Side-chain substitutions in an antibody Fv directed at a bacterial HMA domain-containing protein

The target is a bacterial HMA domain-containing protein, with the sequence: MHTTQRLTIPIDGLGCGGALRAEGVLSRLPGVIRAYVNPATEMGYVEYDPGQFDLSHLRSALARAGFEAGPPSIR

The starting antibody Fv has the sequence: VH: EVKLQESGGGLVQPGGSLKLSCATSGFTFSDYYMYWVRQTPEKRLEWVAYINLDGSYTYYPDTVKGRFTISRDNAKNTLYLQMSRLKSEDTAMYYCARDVFMRGSDYWGQGTTVTVSS VL: DIVLTQSPSSLSASLGDTITITCHASQNIGDDLSWYQQKPGNIPKLLIYKASTLHTGVPSRFSGSGSGTGFTLTISSLQPEDIATYYCQQDETLPRTFGGGTKLEIK

Backbone model:
């Protein structure tokens, strides 16, 4: 059975356009299967393949795109 | 208007191959996750293939893994399903669907029928 | 794979009735459950996502509830156009899976 994992991450400084940009950043990270960013709650949701995804690079990828992110919560 | 249109279905013998296409319009195709879903003659719905935005990640259930290949051409707004070594249990209506993570699959195509029989 | 078991497999009800359909997941899926409606001869259409959120354009007589392993779809004030098969679908883990469907008929 193939296993995927999910995390949530708070992302500061979003507007309507910011949420879509942040979602695009997350969606293109290696090992990410799907991503969604809720502009109202400022929470990111990421489904990923743990064999490919490098969690340690998540916040830096968002930072390079101009977002400040809190620590992720793995589910 | 969001539109998805499947094509390429037909009658094929066991062991044969088919390539399905899903032409899309009315939305930015490269911004959406895509699925192929099939509905058997018994009306069961089965997810059979997933592809992310740029095609760098794909996923298949064990029932079709190694036999089916999903791909996309974002320049042509088209999704594909290459099916090989077809079996009678692959007989179904095949739909493409776009997906919004956390919000479900909001648009489906009309489907294309694949019949695998001797 | 997560197995979704729908109950009942079919039911017959009168116009104006309130009916419920259940979906049981073989493991905890949080609220990652969607409901789809497929009218005879038509494609499936999304009704509800995240267990309880109505998709745009869905009449308010439809509602969903539940979390974890037990979920329900409720249709109040049953109308003739509600003749359909209803499917639950989990999106918590890959592969995504569907329930076996519940066929609703109007007497």
């Amino acid at each position: 059975m193939h296993t995927t994992q999910r995390l949530t991450i708070p992302i500061d400084g979003l507007g309507c356009g910011g949420a879509l940009r942040a979602e695009g950043v997350l969606s293109r990270l290696p090992g990410v299967i799907r991503a969604y960013v809720n502009p109202a709650t400022e929470m990111g949701y990421v489904e990923y393949d743990p064999g490919q995804f490098d969690l340690s690079h998540l916040r830096s990828a968002l930072a390079r795109a101009g977002f400040e992110a809190g620590p992720p919560s793995i589910r | 208007e969001v539109k998805l249109q499947e094509s390429g279905g037909g009658l094929v013998q066991p062991g044969g191959s088919l390539k399905l296409s899903c032409a899309t319009s009315g939305f930015t195709f490269s911004d959406y996750y895509m699925y192929w879903v099939r509905q058997t003659p018994e009306k069961r719905l089965e997810w059979v293939a997933y592809i992310n935005l740029d095609g760098s990640y794909t996923y298949y259930p064990d029932t079709v893994k190694g036999r089916f290949t999903i791909s996309r051409d974002n320049a042509k707004n088209t999704l594909y399903l290459q099916m090989s070594r077809l079996k009678s249990e692959d007989t179904a209506m095949y739909y493409c669907a776009r997906d919004v993570f956390m919000r479900g699959s909001d648009y489906w195509g009309q489907g294309t029928t694949v019949t695998v029989s001797s | 794979d997560i197995v979704l078991t729908q109950s009942p497999s079919s039911l017959s009800a009168s116009l104006g009735d309130t009916i419920t359909i259940t979906c049981h997941a073989s493991q905890n899926i949080g609220d990652d459950l969607s409901w789809y409606q497929q009218k005879p001869g038509n494609i499936p259409k999304l009704l509800i996502y995240k267990a309880s959120t109505l998709h745009t354009g869905v009449p308010s007589r439809f509602s969903g509830s539940g979390s974890g392993t037990g979920f329900t779809l409720t249709i109040s004030s049953l109308q003739p156009e509600d003749i359909a098969t209803y499917y639950c679908q989990q999106d918590e883990t890959l592969p995504r899976t569907f329930g076996g469907g519940t066929k609703l008929e109007i007497k």

All structures and changes in binding described here are computed predictions, not laboratory measurements.

The first trial changes D to E at position H:99, where the aspartate forms a salt bridge with target R34. (H: and L: mark the binder's heavy and light chains, target residues carry no prefix, and numbering is sequential along each chain.) The modeled complex suggests that binding is essentially unchanged from the starting design. H:E99 keeps the salt bridge, and H:R103 gains a hydrogen bond to Y36. The site appears to accept an acid of either length, and the starting design is retained.

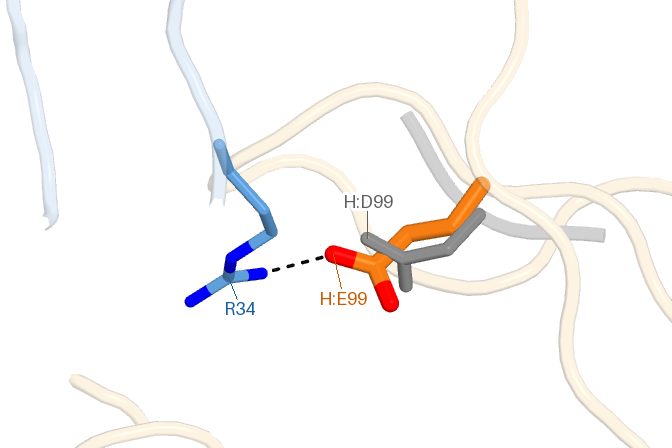
D to E at position H:99 beside target R34, with the old side chain in gray, the new one in orange and the target in blue. Each close-up shows one of several predicted models, with close polar atoms joined by dashes; the text follows the consensus of the predictions, so the two can differ.

The second trial changes Y to K at position H:50. The tyrosine lies against I33 and R34 and hydrogen-bonds to the backbone of I33. Put simply, the substitution is predicted to make the binder hold the target far less tightly, and it is discarded. The complex cannot be modeled reliably, but lysine plausibly fails by removing an aromatic surface while bringing positive charge close to R34.

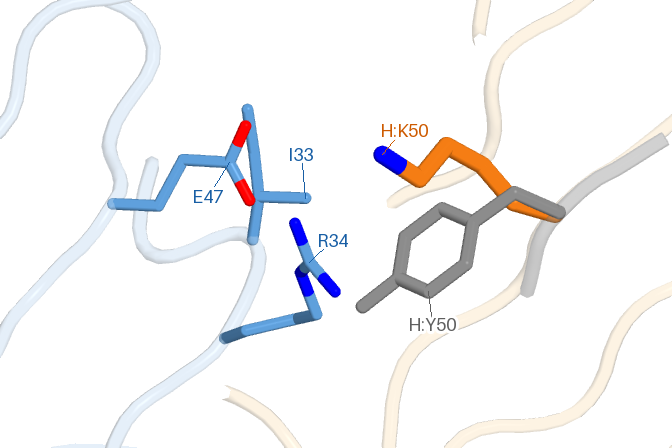
Y to K at position H:50, with target I33, R34 and E47.

The third trial changes F to Y at position H:101, in CDR-H3, where the ring covers a strand surface made of R6, R34, A35, Y36, Y45, V46 and E47. Judged against the starting design, the substitution confers no appreciable change in predicted binding. Tyrosine covers the same patch except for R6, which gains a salt bridge and a hydrogen bond with L:E92, while H:Y50 stops packing against R34. The extra hydroxyl seems tolerated without being useful, and phenylalanine stays.

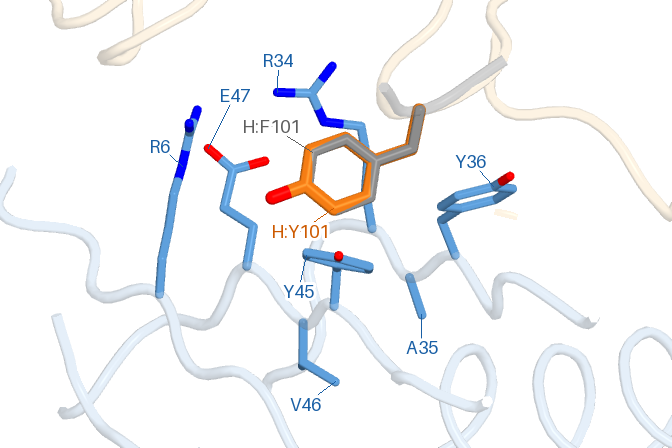
F to Y at position H:101, with target R6, R34 to Y36 and Y45 to E47.

The fourth trial changes Y to F at position H:59, where the tyrosine rests against the target histidine H2. In the prediction, this variant seems to bind much more strongly than the starting design, and it becomes the best design so far. H:F59 has no consistent contact with the target, although the backbone of L:D91 gains a hydrogen bond to R34. Removing the hydroxyl may let the interface settle differently, but the local contacts do not explain so large a gain.

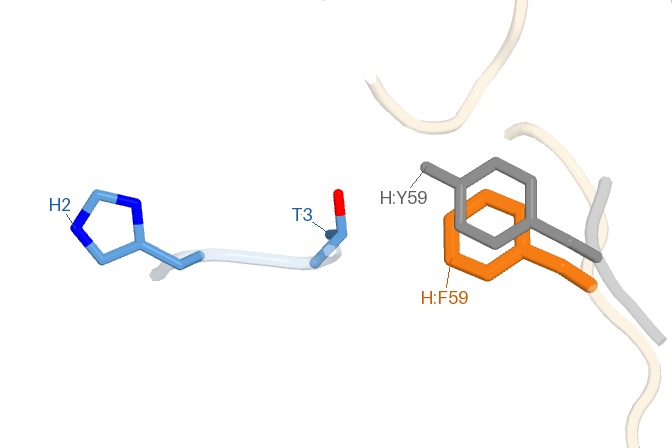
Y to F at position H:59, with target H2 and T3.

The fifth trial changes D to R at position H:99, replacing the acid that pairs with R34. The modeled complex suggests that this greatly loosens binding relative to the best design so far, so the aspartate is kept. No dependable arrangement of the partners emerges. Because glutamate is tolerated here, the likely requirement is negative charge, whereas arginine would repel R34.

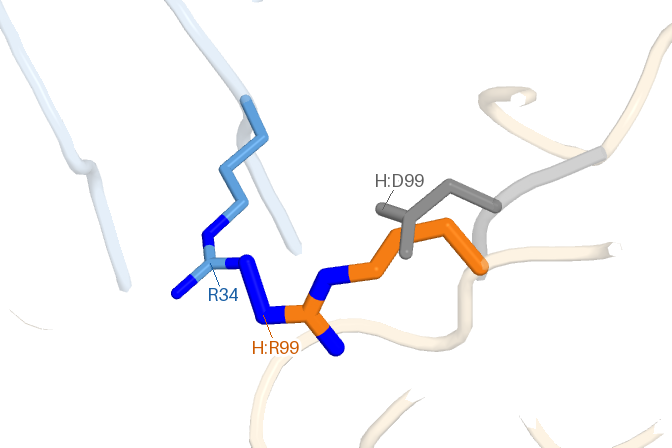
D to R at position H:99, with target R34.

The sixth trial combines N to L at position H:52 with E to Q at position L:92. The asparagine only grazes V32 and I33, while the glutamate forms a salt bridge with R75 and hydrogen-bonds through its backbone to R6. In short, the pair is predicted to make the binder adhere far less tightly than the best design so far, and neither substitution is kept. The bound geometry is uncertain. Neutralizing a partner of R75 could be costly, as could fitting leucine into a polar residue's place, and the effects cannot be separated.

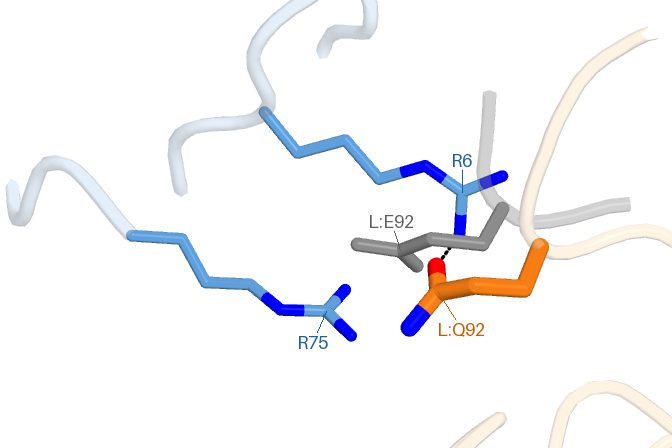
E to Q at position L:92, with target R6 and R75.

The seventh trial changes R to Y at position L:96, in CDR-L3. This arginine forms a salt bridge with E47 but also sits near the positive charges of R6 and R34. Judged against the best design so far, the substitution confers improved predicted binding and is carried forward. L:Y96 packs against and hydrogen-bonds to both R34 and E47. Nearby, L:D91 now packs against R34, and L:T93 and L:L94 gain hydrogen bonds with T4. Tyrosine probably relieves the repulsion while still giving E47 a polar partner.

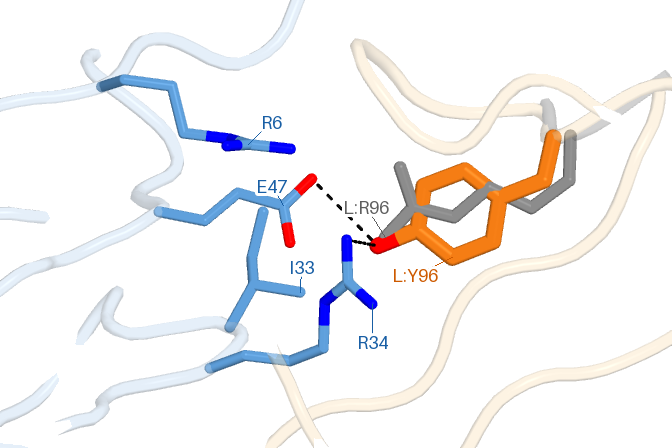
R to Y at position L:96, with target R6, I33, R34 and E47.

The eighth trial changes Y to W at position L:96, replacing the ring and hydroxyl that engage R34 and E47. The variant is expected to bind much less strongly than the best design so far, and tyrosine stays. Tryptophan still lies against R34 but loses the hydrogen bond to it and all contact with E47. H:Y35 also loses its hydrogen bond to R34, while the heavy chain gains contacts with S27 and Y36. The larger ring, lacking a hydroxyl, probably disturbs the polar network around R34.

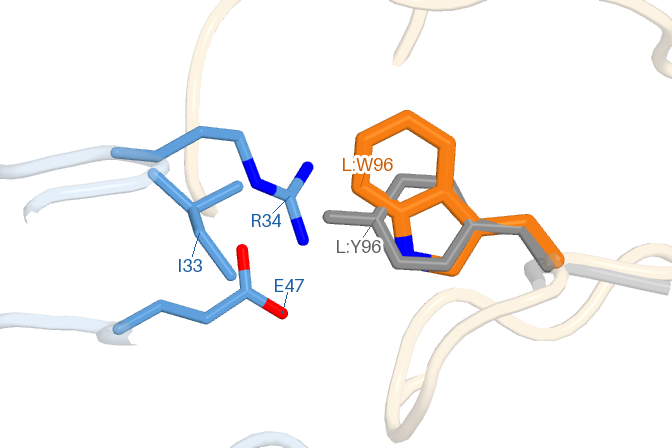
Y to W at position L:96, with target I33, R34 and E47.

The ninth trial combines F to P at position H:101 with Y to F at position L:96. The former residue covers the strand surface around Y36 and Y45, and the latter bonds to R34 and E47. Put simply, the predicted hold on the target is far weaker than that of the best design so far, and the pair is dropped. There is no trustworthy structure to inspect. Proline removes a broad ring and constrains the loop, while phenylalanine lacks the bonding hydroxyl, so either could be responsible.

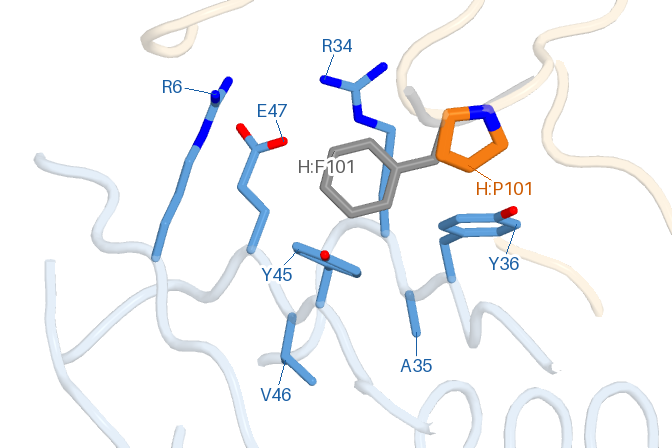
F to P at position H:101, with target R6, R34 to Y36 and Y45 to E47.

The tenth trial combines F to W at position H:101, on the same strand surface, with D to I at position L:32, where the aspartate forms salt bridges with R6 and R75. Judged against the best design so far, the pair confers greatly diminished predicted binding and is not retained. The new contacts cannot be assigned with confidence. Isoleucine cannot pair with the arginines, and tryptophan may be too bulky, but the trial isolates neither explanation.

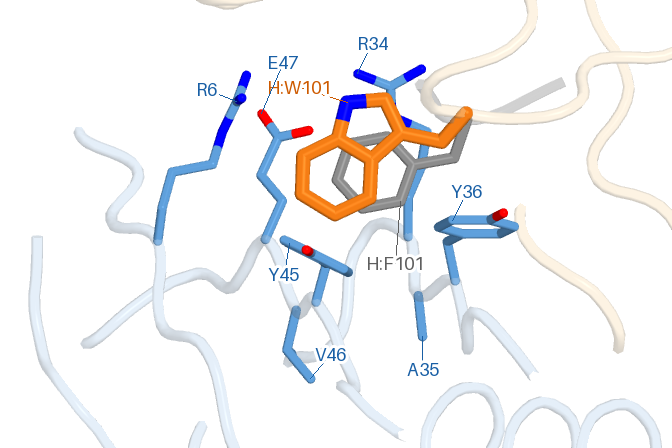
F to W at position H:101, with target R6, R34 to Y36 and Y45 to E47.

The eleventh trial combines D to E at position L:32, the partner of R6 and R75, with Y to F at position L:96, the partner of R34 and E47. As modeled, the variant seems to bind much less strongly than the best design so far, and it is set aside. L:E32 pairs with R6 but no longer with R75, and L:F96 retains only packing against R34. The hydrogen bond from L:L94 to T4 also disappears, while H:Y33 and H:L53 reach S27. Both substitutions are conservative, yet each removes polar contacts, and both may contribute.

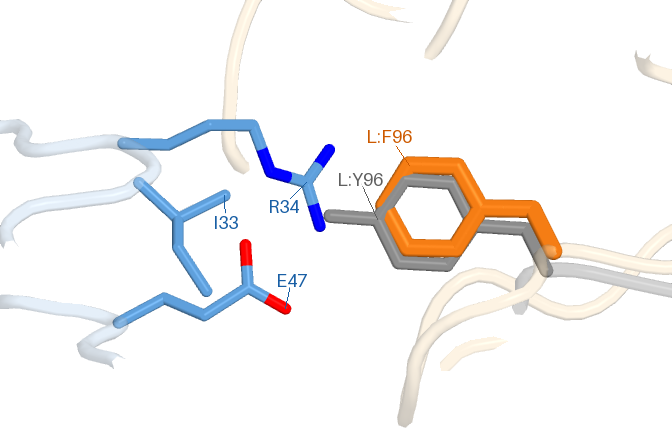
Y to F at position L:96, with target I33, R34 and E47.

The twelfth trial combines Y to L at position H:33 with N to I at position H:52. The tyrosine lies against R34 and hydrogen-bonds to the backbone of A35, while the asparagine makes only glancing contact with V32 and I33. The modeling suggests that the pair greatly loosens binding compared with the best design so far, which is kept. The binder's placement is unresolved. Leucine cannot reproduce the bond to A35, although a branched, nonpolar residue at H:52 might also be harmful.

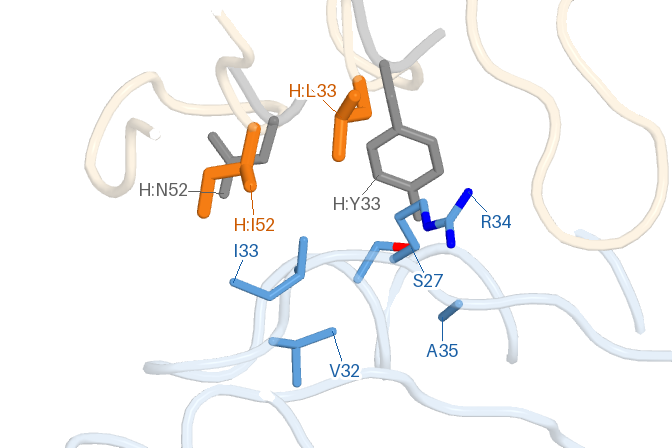
Y to L at position H:33 and N to I at position H:52, with target S27 and V32 to A35.

The thirteenth trial combines G to W at position L:30 with T to S at position L:93. The glycine has no persistent target contact, and the threonine hydrogen-bonds to the backbone and side chain of T4. Put simply, the pair is predicted to make the binder hold more tightly than the best design so far, and both substitutions are carried forward. L:W30 lies against R75 and L:S93 preserves the bonds to T4, although L:K50 now sits near the like charge of R75. Aromatic rings pair well with arginine, which makes tryptophan a plausible contributor, but neither substitution is tested alone.

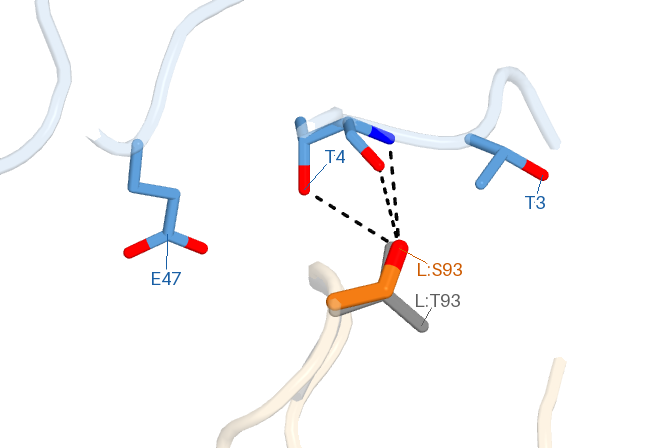
T to S at position L:93, with target T3, T4 and E47.

The fourteenth trial changes F to I at position H:59, where the phenylalanine makes no lasting contact with the target. Judged against the best design so far, the substitution confers diminished predicted binding, so phenylalanine remains. Isoleucine reaches M1 and I33, but L:L94 loses its contact with I33, and L:S93 trades its hydrogen bonds to T4 for simple packing. The branched side chain may gain its own contacts at the expense of more useful ones made by the light chain.

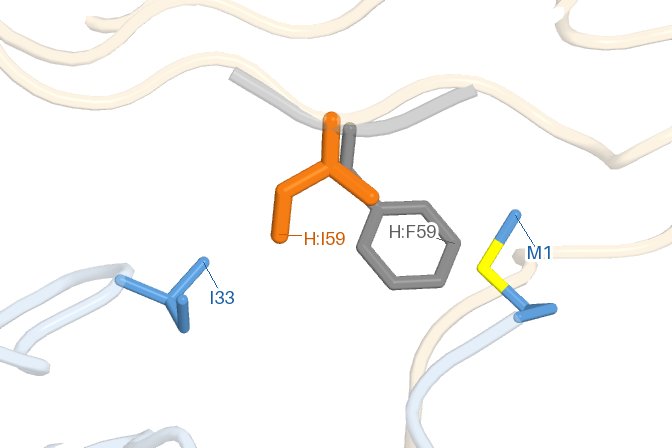
F to I at position H:59, with target M1 and I33.

The fifteenth trial combines Y to P at position H:33 with Y to W at position H:57. H:Y33 engages R34 and the backbone of A35, while H:Y57 lies against I33, D49 and Q52 and hydrogen-bonds to D49. The variant is expected to bind less strongly than the best design so far and is not kept. Proline only brushes I33 and R34, and tryptophan keeps I33 and D49 while exchanging Q52 for T4. H:Y35 and L:S93 lose their hydrogen bonds to the target, as H:D31 pairs with R28 and H:L53 meets S27 and R28. These outlying gains apparently fail to offset the losses, though neither substitution can be singled out.

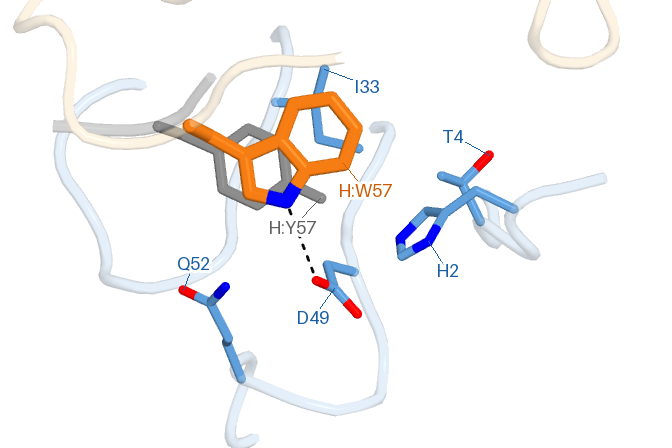
Y to W at position H:57, with target H2, T4, I33, D49 and Q52.

The sixteenth trial changes K to W at position L:50, where the lysine lies near the positive charge of R75. The modeled complex suggests that this greatly loosens binding versus the best design so far, and lysine stays. Tryptophan settles against Y36, H:M102 takes over contact with R6 and R34 from H:F101, and H:Y50 loses its packing against R34. Any relief of repulsion is probably outweighed by the bulky ring rearranging how CDR-H3 meets the target.

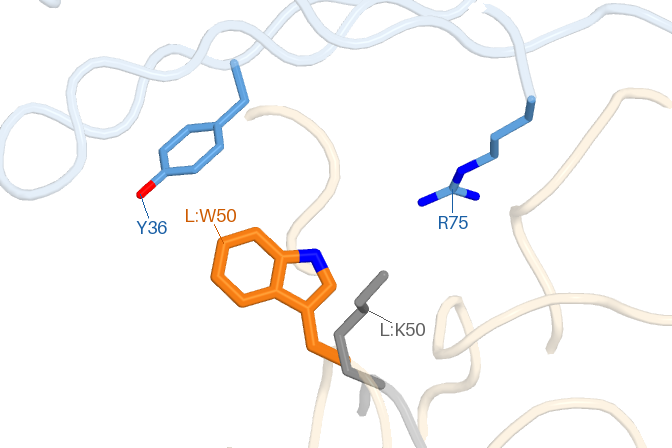
K to W at position L:50, with target Y36 and R75.

The seventeenth trial changes Y to E at position H:33, replacing the tyrosine that flanks R34 and bonds to the backbone of A35. In short, the binder is predicted to adhere far less tightly than the best design so far, and the substitution is rejected. Glutamate touches R34 without forming a salt bridge, and the bond to A35 is gone. H:Y50 also loses contact with R34, and L:S93 its bonds to T4. Every variant lacking H:Y33 fares worse, which suggests that its ring and hydroxyl matter more here than a complementary charge.

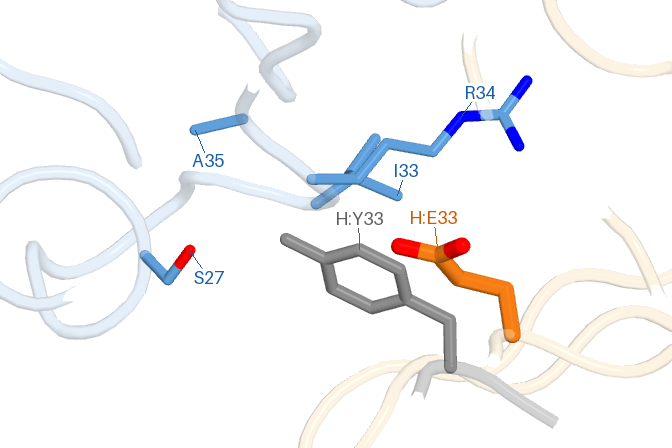
Y to E at position H:33, with target S27, I33, R34 and A35.

The best design overall is that of the thirteenth trial. It carries Y to F at position H:59, G to W at position L:30, T to S at position L:93 and R to Y at position L:96. Its interface is modeled with confidence, and it is predicted to bind far more strongly than the starting design.

Its sequence is: VH: EVKLQESGGGLVQPGGSLKLSCATSGFTFSDYYMYWVRQTPEKRLEWVAYINLDGSYTFYPDTVKGRFTISRDNAKNTLYLQMSRLKSEDTAMYYCARDVFMRGSDYWGQGTTVTVSS VL: DIVLTQSPSSLSASLGDTITITCHASQNIWDDLSWYQQKPGNIPKLLIYKASTLHTGVPSRFSGSGSGTGFTLTISSLQPEDIATYYCQQDESLPYTFGGGTKLEIK

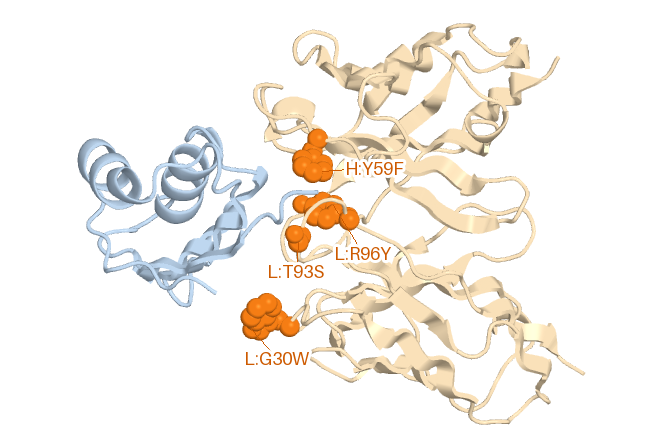
The whole final complex, with the target in pale blue, the binder in pale orange and the side chains that differ from the start as orange spheres.

The predictions favor a binder that surrounds target R34 with acids and tyrosines. H:D99 and L:D91 supply the negative charge, with glutamate also accepted at H:99, while H:Y33, H:Y35, H:Y50 and L:Y96 supply packing or hydrogen bonds. At L:96, tyrosine is preferred to both arginine and tryptophan, probably because it links R34 and E47 without adding positive charge. The strand surface around Y36 and Y45 suits phenylalanine or tyrosine at H:101, supported by H:M102.

Around this core, the favored design meets R6 and R75 with the acids L:D32 and L:E92 and lays L:W30 against R75. It holds T4 through a small hydroxyl-bearing residue at L:93 and the backbone of L:L94, and it reaches I33 and D49 with H:Y57. At H:59, phenylalanine is preferred to tyrosine or isoleucine despite having no consistent contact. The predictions disfavor positive charge near R34, tryptophan at L:50 or L:96, and substitutions that give up established hydrogen bonds or salt bridges, even when new contacts appear elsewhere.